Scientist: What is the target, and where does the binder sit?

Colleague: The target is a DUF6877 domain-containing protein from Bacillales, and the sequence may be one domain of it.

Target sequence: MTKQQVDQAISELISEYVFPFEALVDVHTRLLGCTGVHYAAQQLRYLQNLVNAGMAKKRGETIES

The binder is a 91-residue minibinder. Its site on the target is mostly helical, with a greasy centre formed by Ile14, Phe21, Leu24, Val25 and Leu32. Around that lie polar and charged residues: Lys3, Asp7, Gln8, Asp26, His28 and Arg59. A loop, Tyr17 to Phe19, offers backbone groups for hydrogen bonds.

Scientist: Here is the binder we start from. What holds it there?

Starting design: GKEEALRELKEALKEWIRKSGPTIKANKEILKQMLEQASEEMVYRYLEKLLKSGVLPPEIAEAIRELLKERVYPGSAREIIKAFLKAIEEQ

This is the structural model for those sequences.
Amino acid sequence: MTKQQVDQAISELISEYVFPFEALVDVHTRLLGCTGVHYAAQQLRYLQNLVNAGMAKKRGETIES
Amino acid sequence: GKEEALRELKEALKEWIRKSGPTIKANKEILKQMLEQASEEMVYRYLEKLLKSGVLPPEIAEAIRELLKERVYPGSAREIIKAFLKAIEEQ
Repeated sequence: MTKQQVDQAISELISEYVFPFEALVDVHTRLLGCTGVHYAAQQLRYLQNLVNAGMAKKRGETIES
Repeated sequence: GKEEALRELKEALKEWIRKSGPTIKANKEILKQMLEQASEEMVYRYLEKLLKSGVLPPEIAEAIRELLKERVYPGSAREIIKAFLKAIEEQ
């Protein structure tokens, strides 16, 4: 994936799901210090893992926490 | 004063963002969601963590520290995030 593709994919996840605040802070901070696509792709996987684990709420849906 | 300090921060952020790599869309969405769900205390904790991380250019970190001093005004932390968002939007 290119950096632009990773940027778009992360943006889409954040627009579709509500993530825990600390996860947002961690990803935001990591992305600000990031210069390479590899590390950015790791952040995408991290967020996908949170969704798969039921730790993010899809917008417009109720998720039991 | 306060308004000038925020304007200076926004302009410094614009310069930094223009020089930075291409994660602008992701950070925009993250900051938006942070504003949606965060209490004032949570925003302060975020800014403290961001300052300690060392990712910010020194002049931006210093501007944020100045705005977080109590003499600026209550709610400064949220205004800093909004300045960040405005700087991204003005790209």

Colleague: Mainly its second helix. Binder Ile30 and Met34 pack into the greasy centre, Gln33 hydrogen-bonds to the target's loop backbone, and Glu36 forms a salt bridge with target Arg59. Everything here, poses and outcomes alike, is computed from predicted structures and scored at the interface, not measured.

Scientist: The first design has two swaps: isoleucine in place of Gln37, on helix 2, and glycine in place of Tyr46, on helix 3. What happens?

Colleague: Together they are expected to help, so both are carried forward. Gln37 packs on target Phe21 and hydrogen-bonds to the backbone of Phe19; Ile37 keeps only the Phe21 packing. Tyr46 touches Phe21, Val25 and His28, while Gly46 hardly reaches the target. Met34 picks up Val25 and His28. One plausible reason is that greasy isoleucine suits Phe21, but the two swaps aren't separated.

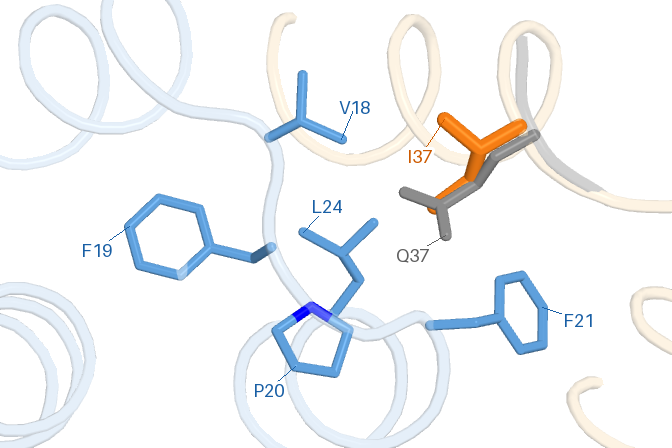
Isoleucine in place of Gln37, with the old side chain in gray, the new one in orange and target residues Val18, Phe19, Pro20, Phe21 and Leu24 in blue. The close-ups each come from a single predicted structure, whose polar contacts are dashed; a bond that most other predictions lack is treated as absent in the text.

Scientist: Next, leucine in place of Met42 and lysine in place of Ser53, both on helix 3. Better or worse?

Colleague: Predicted binding is weaker, and neither swap is kept. Leu42 packs on target Phe21 just as Met42 does, and Lys53 gains packing on Thr29, which Ser53 only grazes. Lys25 loses its packing on Gln8, a small change. The contacts don't really explain the drop.

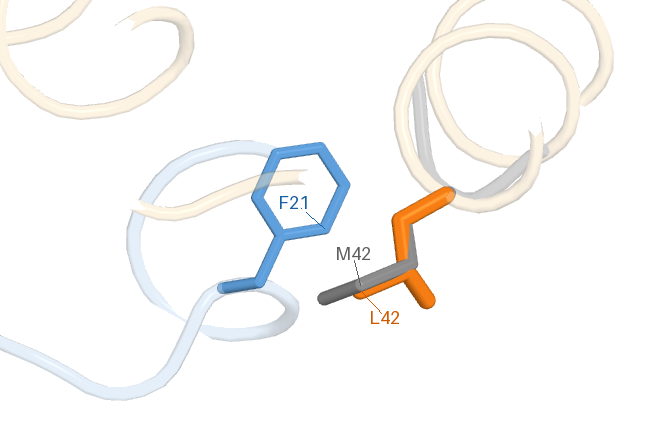
Leucine in place of Met42, near target Phe21.

Scientist: What about a single swap, lysine in place of Ile30, in the middle of helix 2?

Colleague: This one is expected to hurt badly, and Ile30 stays. Ile30 packs on four target residues: Ile14, Leu24, Val27 and His28. With Lys30, the model no longer places the residue confidently. The likely reason is that a positive charge is a poor match for so greasy a pocket.

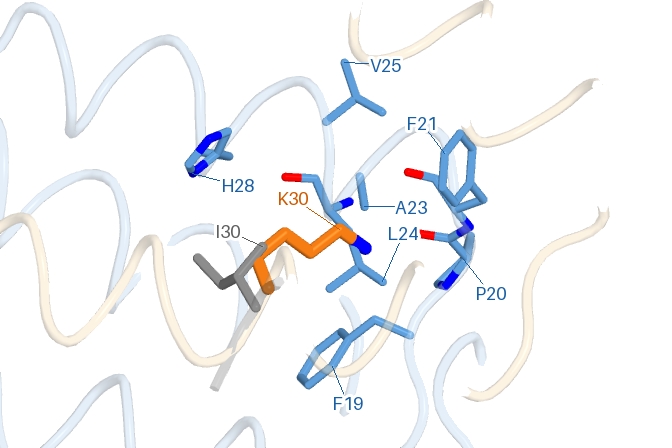
Lysine in place of Ile30, laid onto the earlier design's pose, with target residues Phe19, Pro20, Phe21, Ala23, Leu24, Val25 and His28.

Scientist: Now three swaps at once: histidine in place of Thr23, leucine in place of Gln33 and asparagine in place of Ile37. How does that design fare?

Colleague: Much weaker predicted binding, so the best design so far stands. His23 keeps target Lys3 but trades Asp7 for Leu31. Leu33 loses the side-chain hydrogen bonds Gln33 makes to the backbone of Ile14, Tyr17 and Phe19, and Asn37 loses Phe21. The salt bridge from Glu36 to Arg59 goes too. Leucine's side chain can't hydrogen-bond, which probably contributes, though the blame can't be divided among the three.

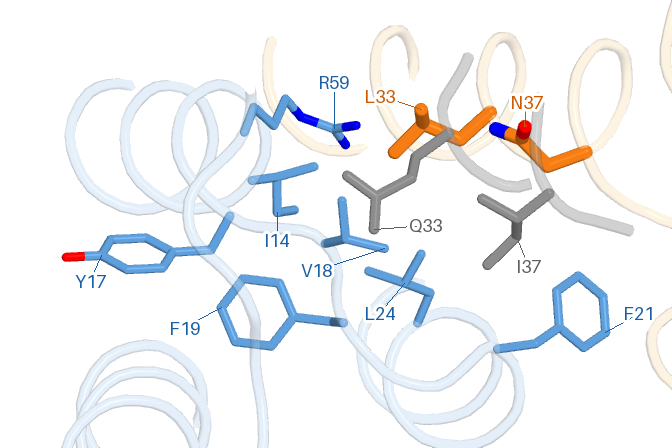
Leucine in place of Gln33 and asparagine in place of Ile37, with target residues Ile14, Tyr17, Val18, Phe19, Phe21, Leu24 and Arg59.

Scientist: Lysine in place of Gly21, in the loop before helix 2. Does that matter?

Colleague: It is expected to help, and Lys21 joins the best design so far. Yet both Gly21 and Lys21 lie only at the fringe of target Lys3, and Asn27 even loses its hydrogen bond to His28. The swap is alone, so the credit is its own, but the contacts don't say where the gain comes from.

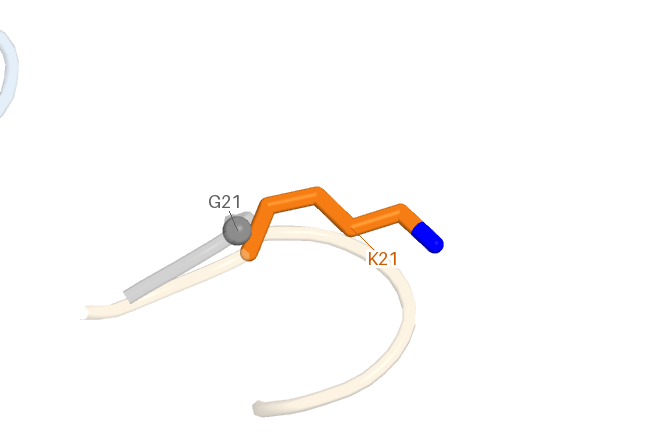
Lysine in place of Gly21, where no target residue is close enough to be drawn.

Scientist: Then histidine in place of Ser20, at the end of helix 1?

Colleague: Predicted binding is essentially unchanged, and Ser20 is retained. Ser20 has no steady contact with the target, whereas His20 hydrogen-bonds to the backbone of Leu32. An added hydrogen bond doesn't guarantee a gain; perhaps the cost of taking polar groups out of water cancels it.

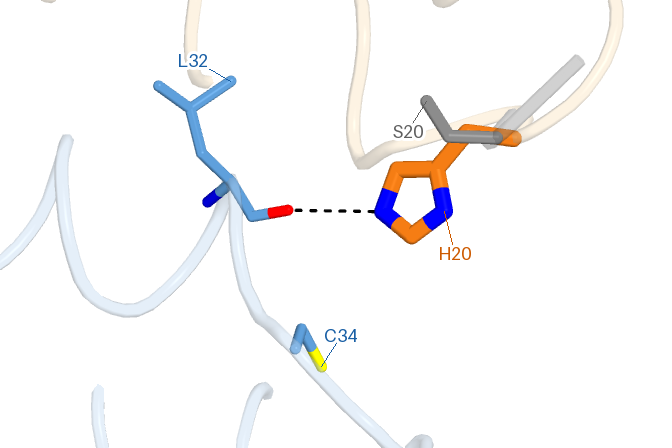
Histidine in place of Ser20, with target residues Leu32 and Cys34.

Scientist: Another triple: methionine in place of Trp16, methionine in place of Ala38 and threonine in place of Ser53. What do the predictions say?

Colleague: They are expected to hurt a great deal, and all three are dropped. Trp16 packs on target Leu32, but Met16 only grazes it. Met38 likewise has less contact with Phe21 than Ala38 does, while Thr53 gains Thr29. Losing tryptophan's large aromatic surface is a likely part of the cost, but the swaps come as a set.

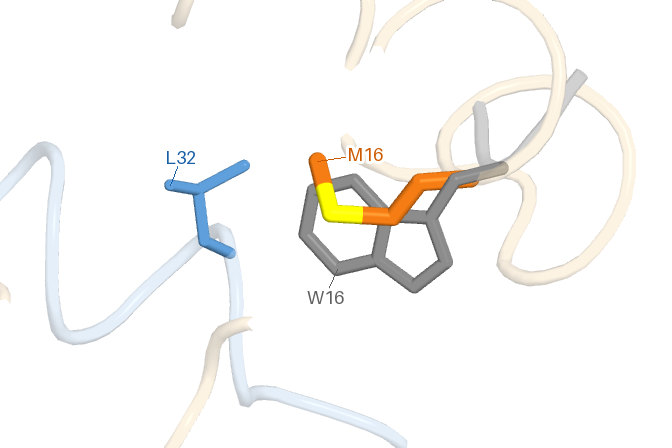
Methionine in place of Trp16, near target Leu32.

Scientist: Isoleucine in place of Leu31, on helix 2, with threonine in place of Val55, in a loop. Both are modest changes in size. The result?

Colleague: Predicted binding is weaker, so Leu31 and Val55 remain. Ile31 still packs on target His28. Thr55 packs on Leu32 rather than on Thr29 and Gly33, and Asn27 regains its hydrogen bond to His28. Threonine's extra polarity may suit Leu32 poorly, but the contacts give no firm answer.

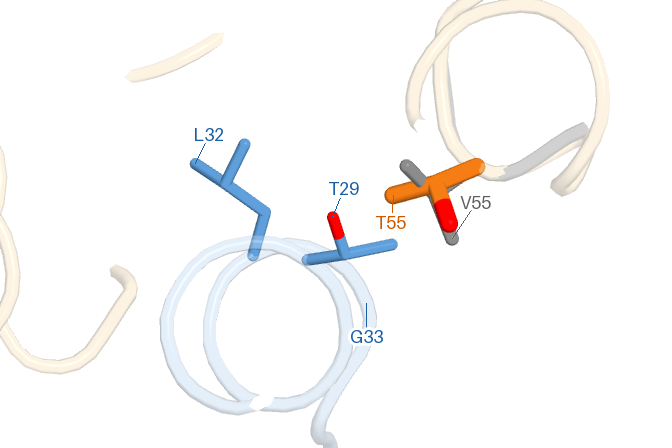
Threonine in place of Val55, with target residues Thr29, Leu32 and Gly33.

Scientist: Here is a bolder set: glycine in place of Leu31, phenylalanine in place of Met42 and tyrosine in place of Leu50. Where does it land?

Colleague: Far below the best design so far, which is unchanged. Gly31 has no side chain to pack on target His28, so that contact disappears. Phe42 still packs on Phe21. Tyr50 gives up Leu32 but gains Val25 and a hydrogen bond to His28, and Phe84 packs on His28 and Leu32. Those gains evidently don't make up for the harm, and the missing leucine at 31 is one likely source of it.

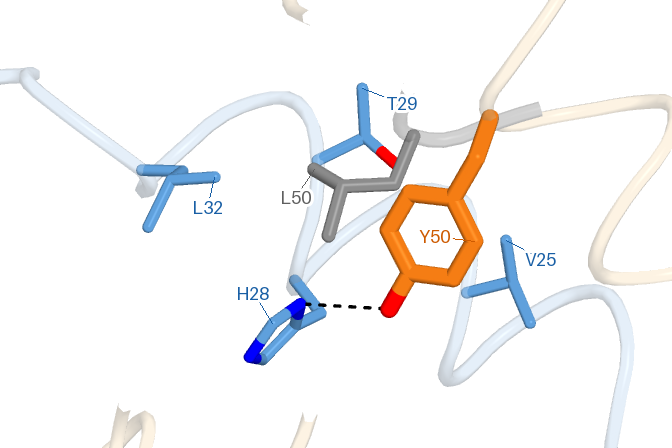
Tyrosine in place of Leu50, with target residues Val25, His28, Thr29 and Leu32.

Scientist: Position 42 again, this time alone: tyrosine in place of Met42?

Colleague: It is expected to hurt, and Met42 stays. Tyr42 still packs on target Phe21, and Ile37 even gains Val18. Since nothing else changes, the loss belongs to this swap, although the contact list doesn't reveal its cause.

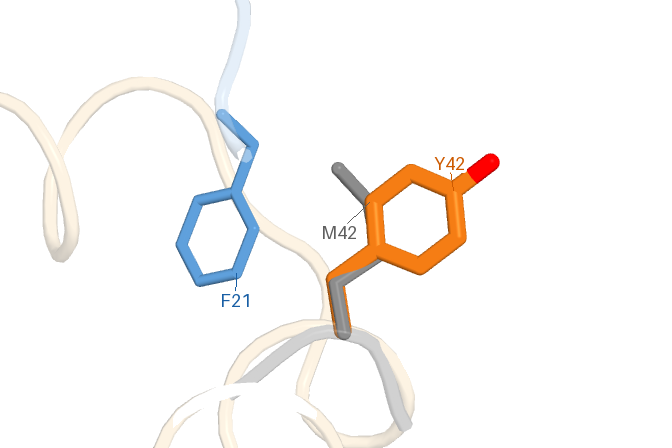
Tyrosine in place of Met42, near target Phe21.

Scientist: Leucine in place of Ala5, arginine in place of Lys28 and glycine in place of Ala38. Two of those sit away from the target, don't they?

Colleague: Yes, positions 5 and 28 have no steady target contact before or after. Predicted binding is stronger for the set, and all three swaps are carried forward. Gly38 only grazes target Phe21, where Ala38 packs on it, but Ile37 now reaches Val18 and Leu24, and Val43 reaches Phe21. The smaller glycine may let its neighbours settle closer, though no design here tests it alone.

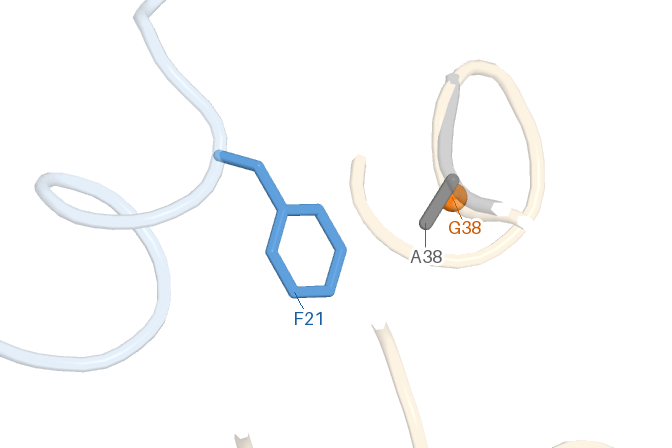
Glycine in place of Ala38, near target Phe21.

Scientist: Next, tryptophan in place of Leu50, on helix 3, and valine in place of Phe84, on helix 5?

Colleague: Predicted binding is much weaker, and both are rejected. Trp50 keeps target Leu32 but swaps Thr29 for His28. Val84 loses the packing Phe84 has on His28, and Met34 loses Val25. Valine is smaller and not aromatic, which probably explains the lost contact at 84, but the two effects can't be split.

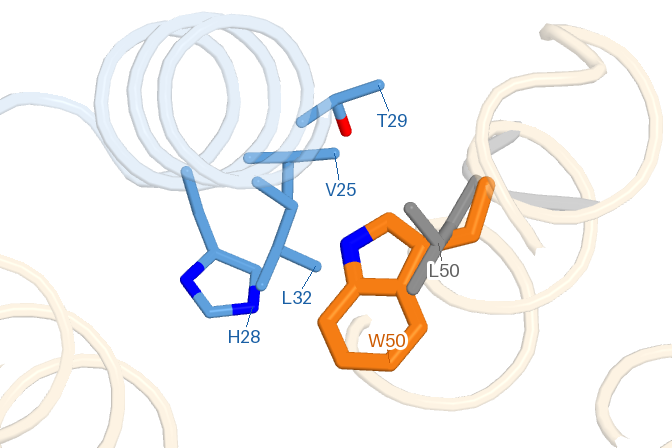
Tryptophan in place of Leu50, with target residues Val25, His28, Thr29 and Leu32.

Scientist: Phenylalanine in place of Met34 and isoleucine in place of Gly46 would both add greasy bulk. Does the site take it?

Colleague: Not according to the model: the pair is expected to hurt badly, and Met34 and Gly46 stay. Phe34 packs on the same four target residues as Met34: Phe21, Leu24, Val25 and His28. Ile46 adds packing on Phe21 and Val25. Meanwhile, Gln33 loses its hydrogen bond to the backbone of Tyr17 and gains one to Arg59. The added bulk may disturb that neighbour, but this is only an inference.

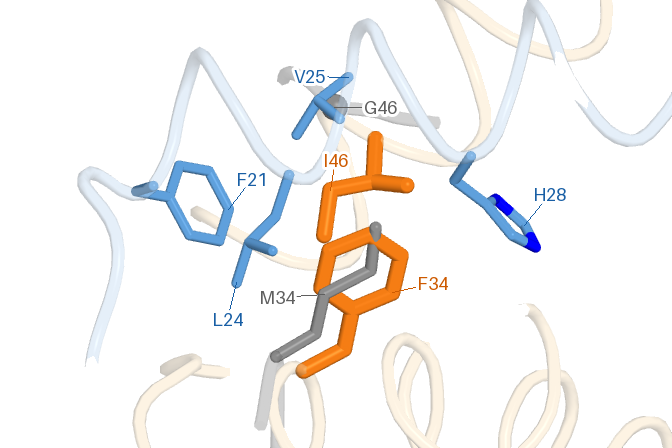
Phenylalanine in place of Met34 and isoleucine in place of Gly46, with target residues Phe21, Leu24, Val25 and His28.

Scientist: Three swaps along helix 2: glycine in place of Lys25, serine in place of Asn27 and glutamate in place of Gln33. What then?

Colleague: Predicted binding is weaker, and none is kept. Gly25 loses the backbone hydrogen bond to target Asp7 and the side-chain one to Gln8; Ile24 and Ala26 lose their backbone bonds to Asp7 as well. Ser27 only grazes His28. Glu33 gains a salt bridge with Arg59 but gives up Gln33's bonds to the loop backbone. A new salt bridge apparently doesn't pay for so many lost hydrogen bonds.

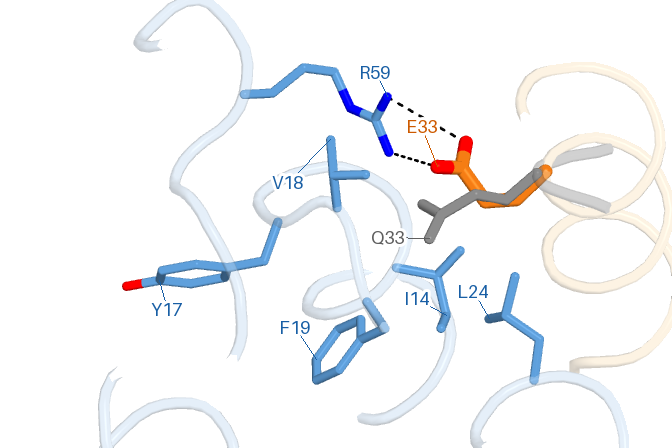
Glutamate in place of Gln33, with target residues Ile14, Tyr17, Val18, Phe19, Leu24 and Arg59.

Scientist: Leucine in place of Thr23, with arginine in place of Gly46?

Colleague: A large predicted loss, so the best design so far holds. Leu23 packs on target Lys3 and Asp7, as Thr23 does, and Arg46 gains packing on Phe21 and Val25. The contacts alone would not suggest a loss. Arginine's charge beside greasy residues could be one cost.

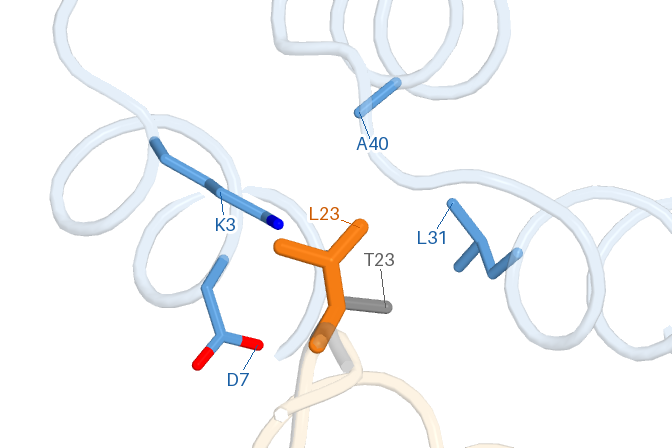
Leucine in place of Thr23, with target residues Lys3, Asp7, Leu31 and Ala40.

Scientist: Glutamate in place of Met34 and leucine in place of Ile37, then?

Colleague: Expected to hurt badly, and both are discarded. Met34 packs on target Phe21, Leu24, Val25 and His28, and Ile37 on Val18, Phe21 and Leu24. In the new design, neither residue is placed with confidence. A negative charge at 34 fits that greasy surface poorly, so it is a likely culprit; leucine's own effect stays unknown.

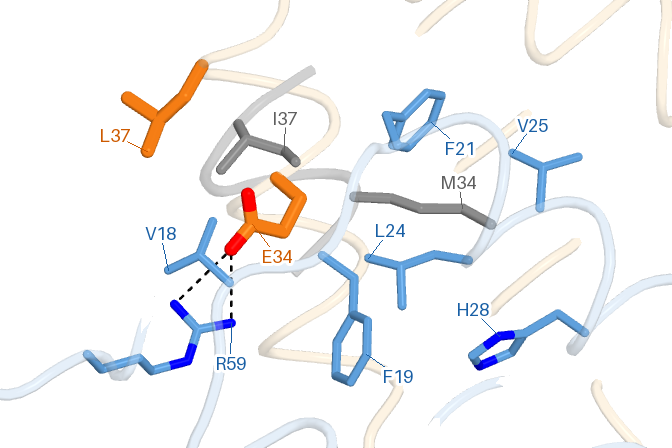
Glutamate in place of Met34 and leucine in place of Ile37, with target residues Val18, Phe19, Phe21, Leu24, Val25, His28 and Arg59.

Scientist: And tryptophan in place of both Val43 and Gly46, on helix 3?

Colleague: Predicted binding is weaker, and neither tryptophan is kept. Trp43 still packs on target Phe21, and Trp46 gains Val25 and His28. But Met34 loses those same two residues, and Asn27 trades its packing on His28 for a hydrogen bond. It seems the large side chains displace contacts already in place.

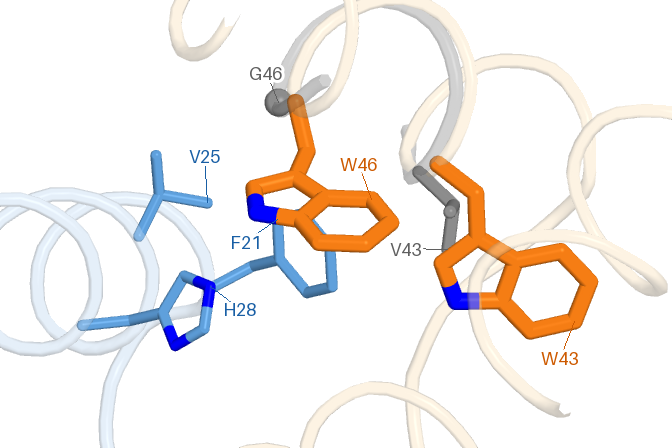
Tryptophan in place of Val43 and of Gly46, with target residues Phe21, Val25 and His28.

Scientist: So which design ends up best overall?

Colleague: The one carrying Leu5, Lys21, Arg28, Ile37, Gly38 and Gly46. Its predicted binding is far stronger than the starting design's, with a confidently modelled interface.

Final design: GKEELLRELKEALKEWIRKSKPTIKANREILKQMLEIGSEEMVYRGLEKLLKSGVLPPEIAEAIRELLKERVYPGSAREIIKAFLKAIEEQ

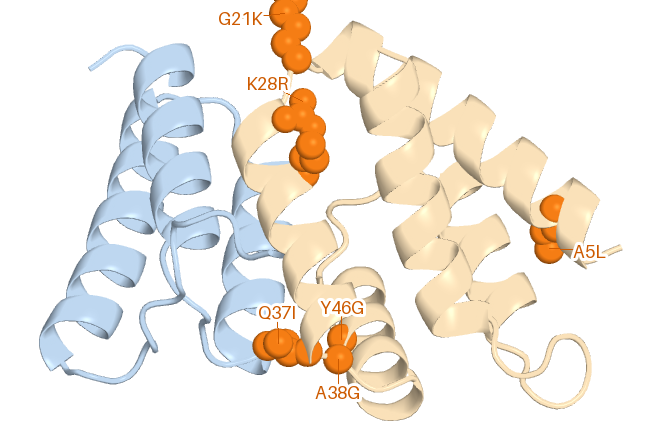
The whole final complex, with the target in pale blue, the binder in pale orange and the side chains that differ from the start as orange spheres.

Scientist: What does this target want from a binder?

Colleague: The predictions favor a helix 2 with a greasy face. Position 30 needs a greasy side chain such as isoleucine; lysine there, tested alone, is very costly. Met34 and Ile37 serve the same centre around target Phe21 and Leu24, and every other residue tried at 34 comes out worse, though always in company.

Keep Gln33 for its hydrogen bonds to the loop backbone; leucine and glutamate both appear in weaker designs. Keep the start of helix 2 as well, where backbone groups at 24 to 26 hold target Asp7, and Thr23, whose two replacements both fall in much weaker sets.

On helix 3, methionine is favored at 42: tyrosine alone hurts, and leucine and phenylalanine appear only in losing sets. Small glycines at 38 and 46 belong to winning sets, and refilling 46 with isoleucine, arginine or tryptophan never comes out ahead, though never tested alone. Trp16, Leu31, Leu50 and Phe84 also look worth keeping, with the same doubt.

Avoid charge in the greasy centre, and don't judge a swap by added contacts alone: several designs gain them and still lose. Lys21 shows the reverse, a predicted gain that its contacts don't explain.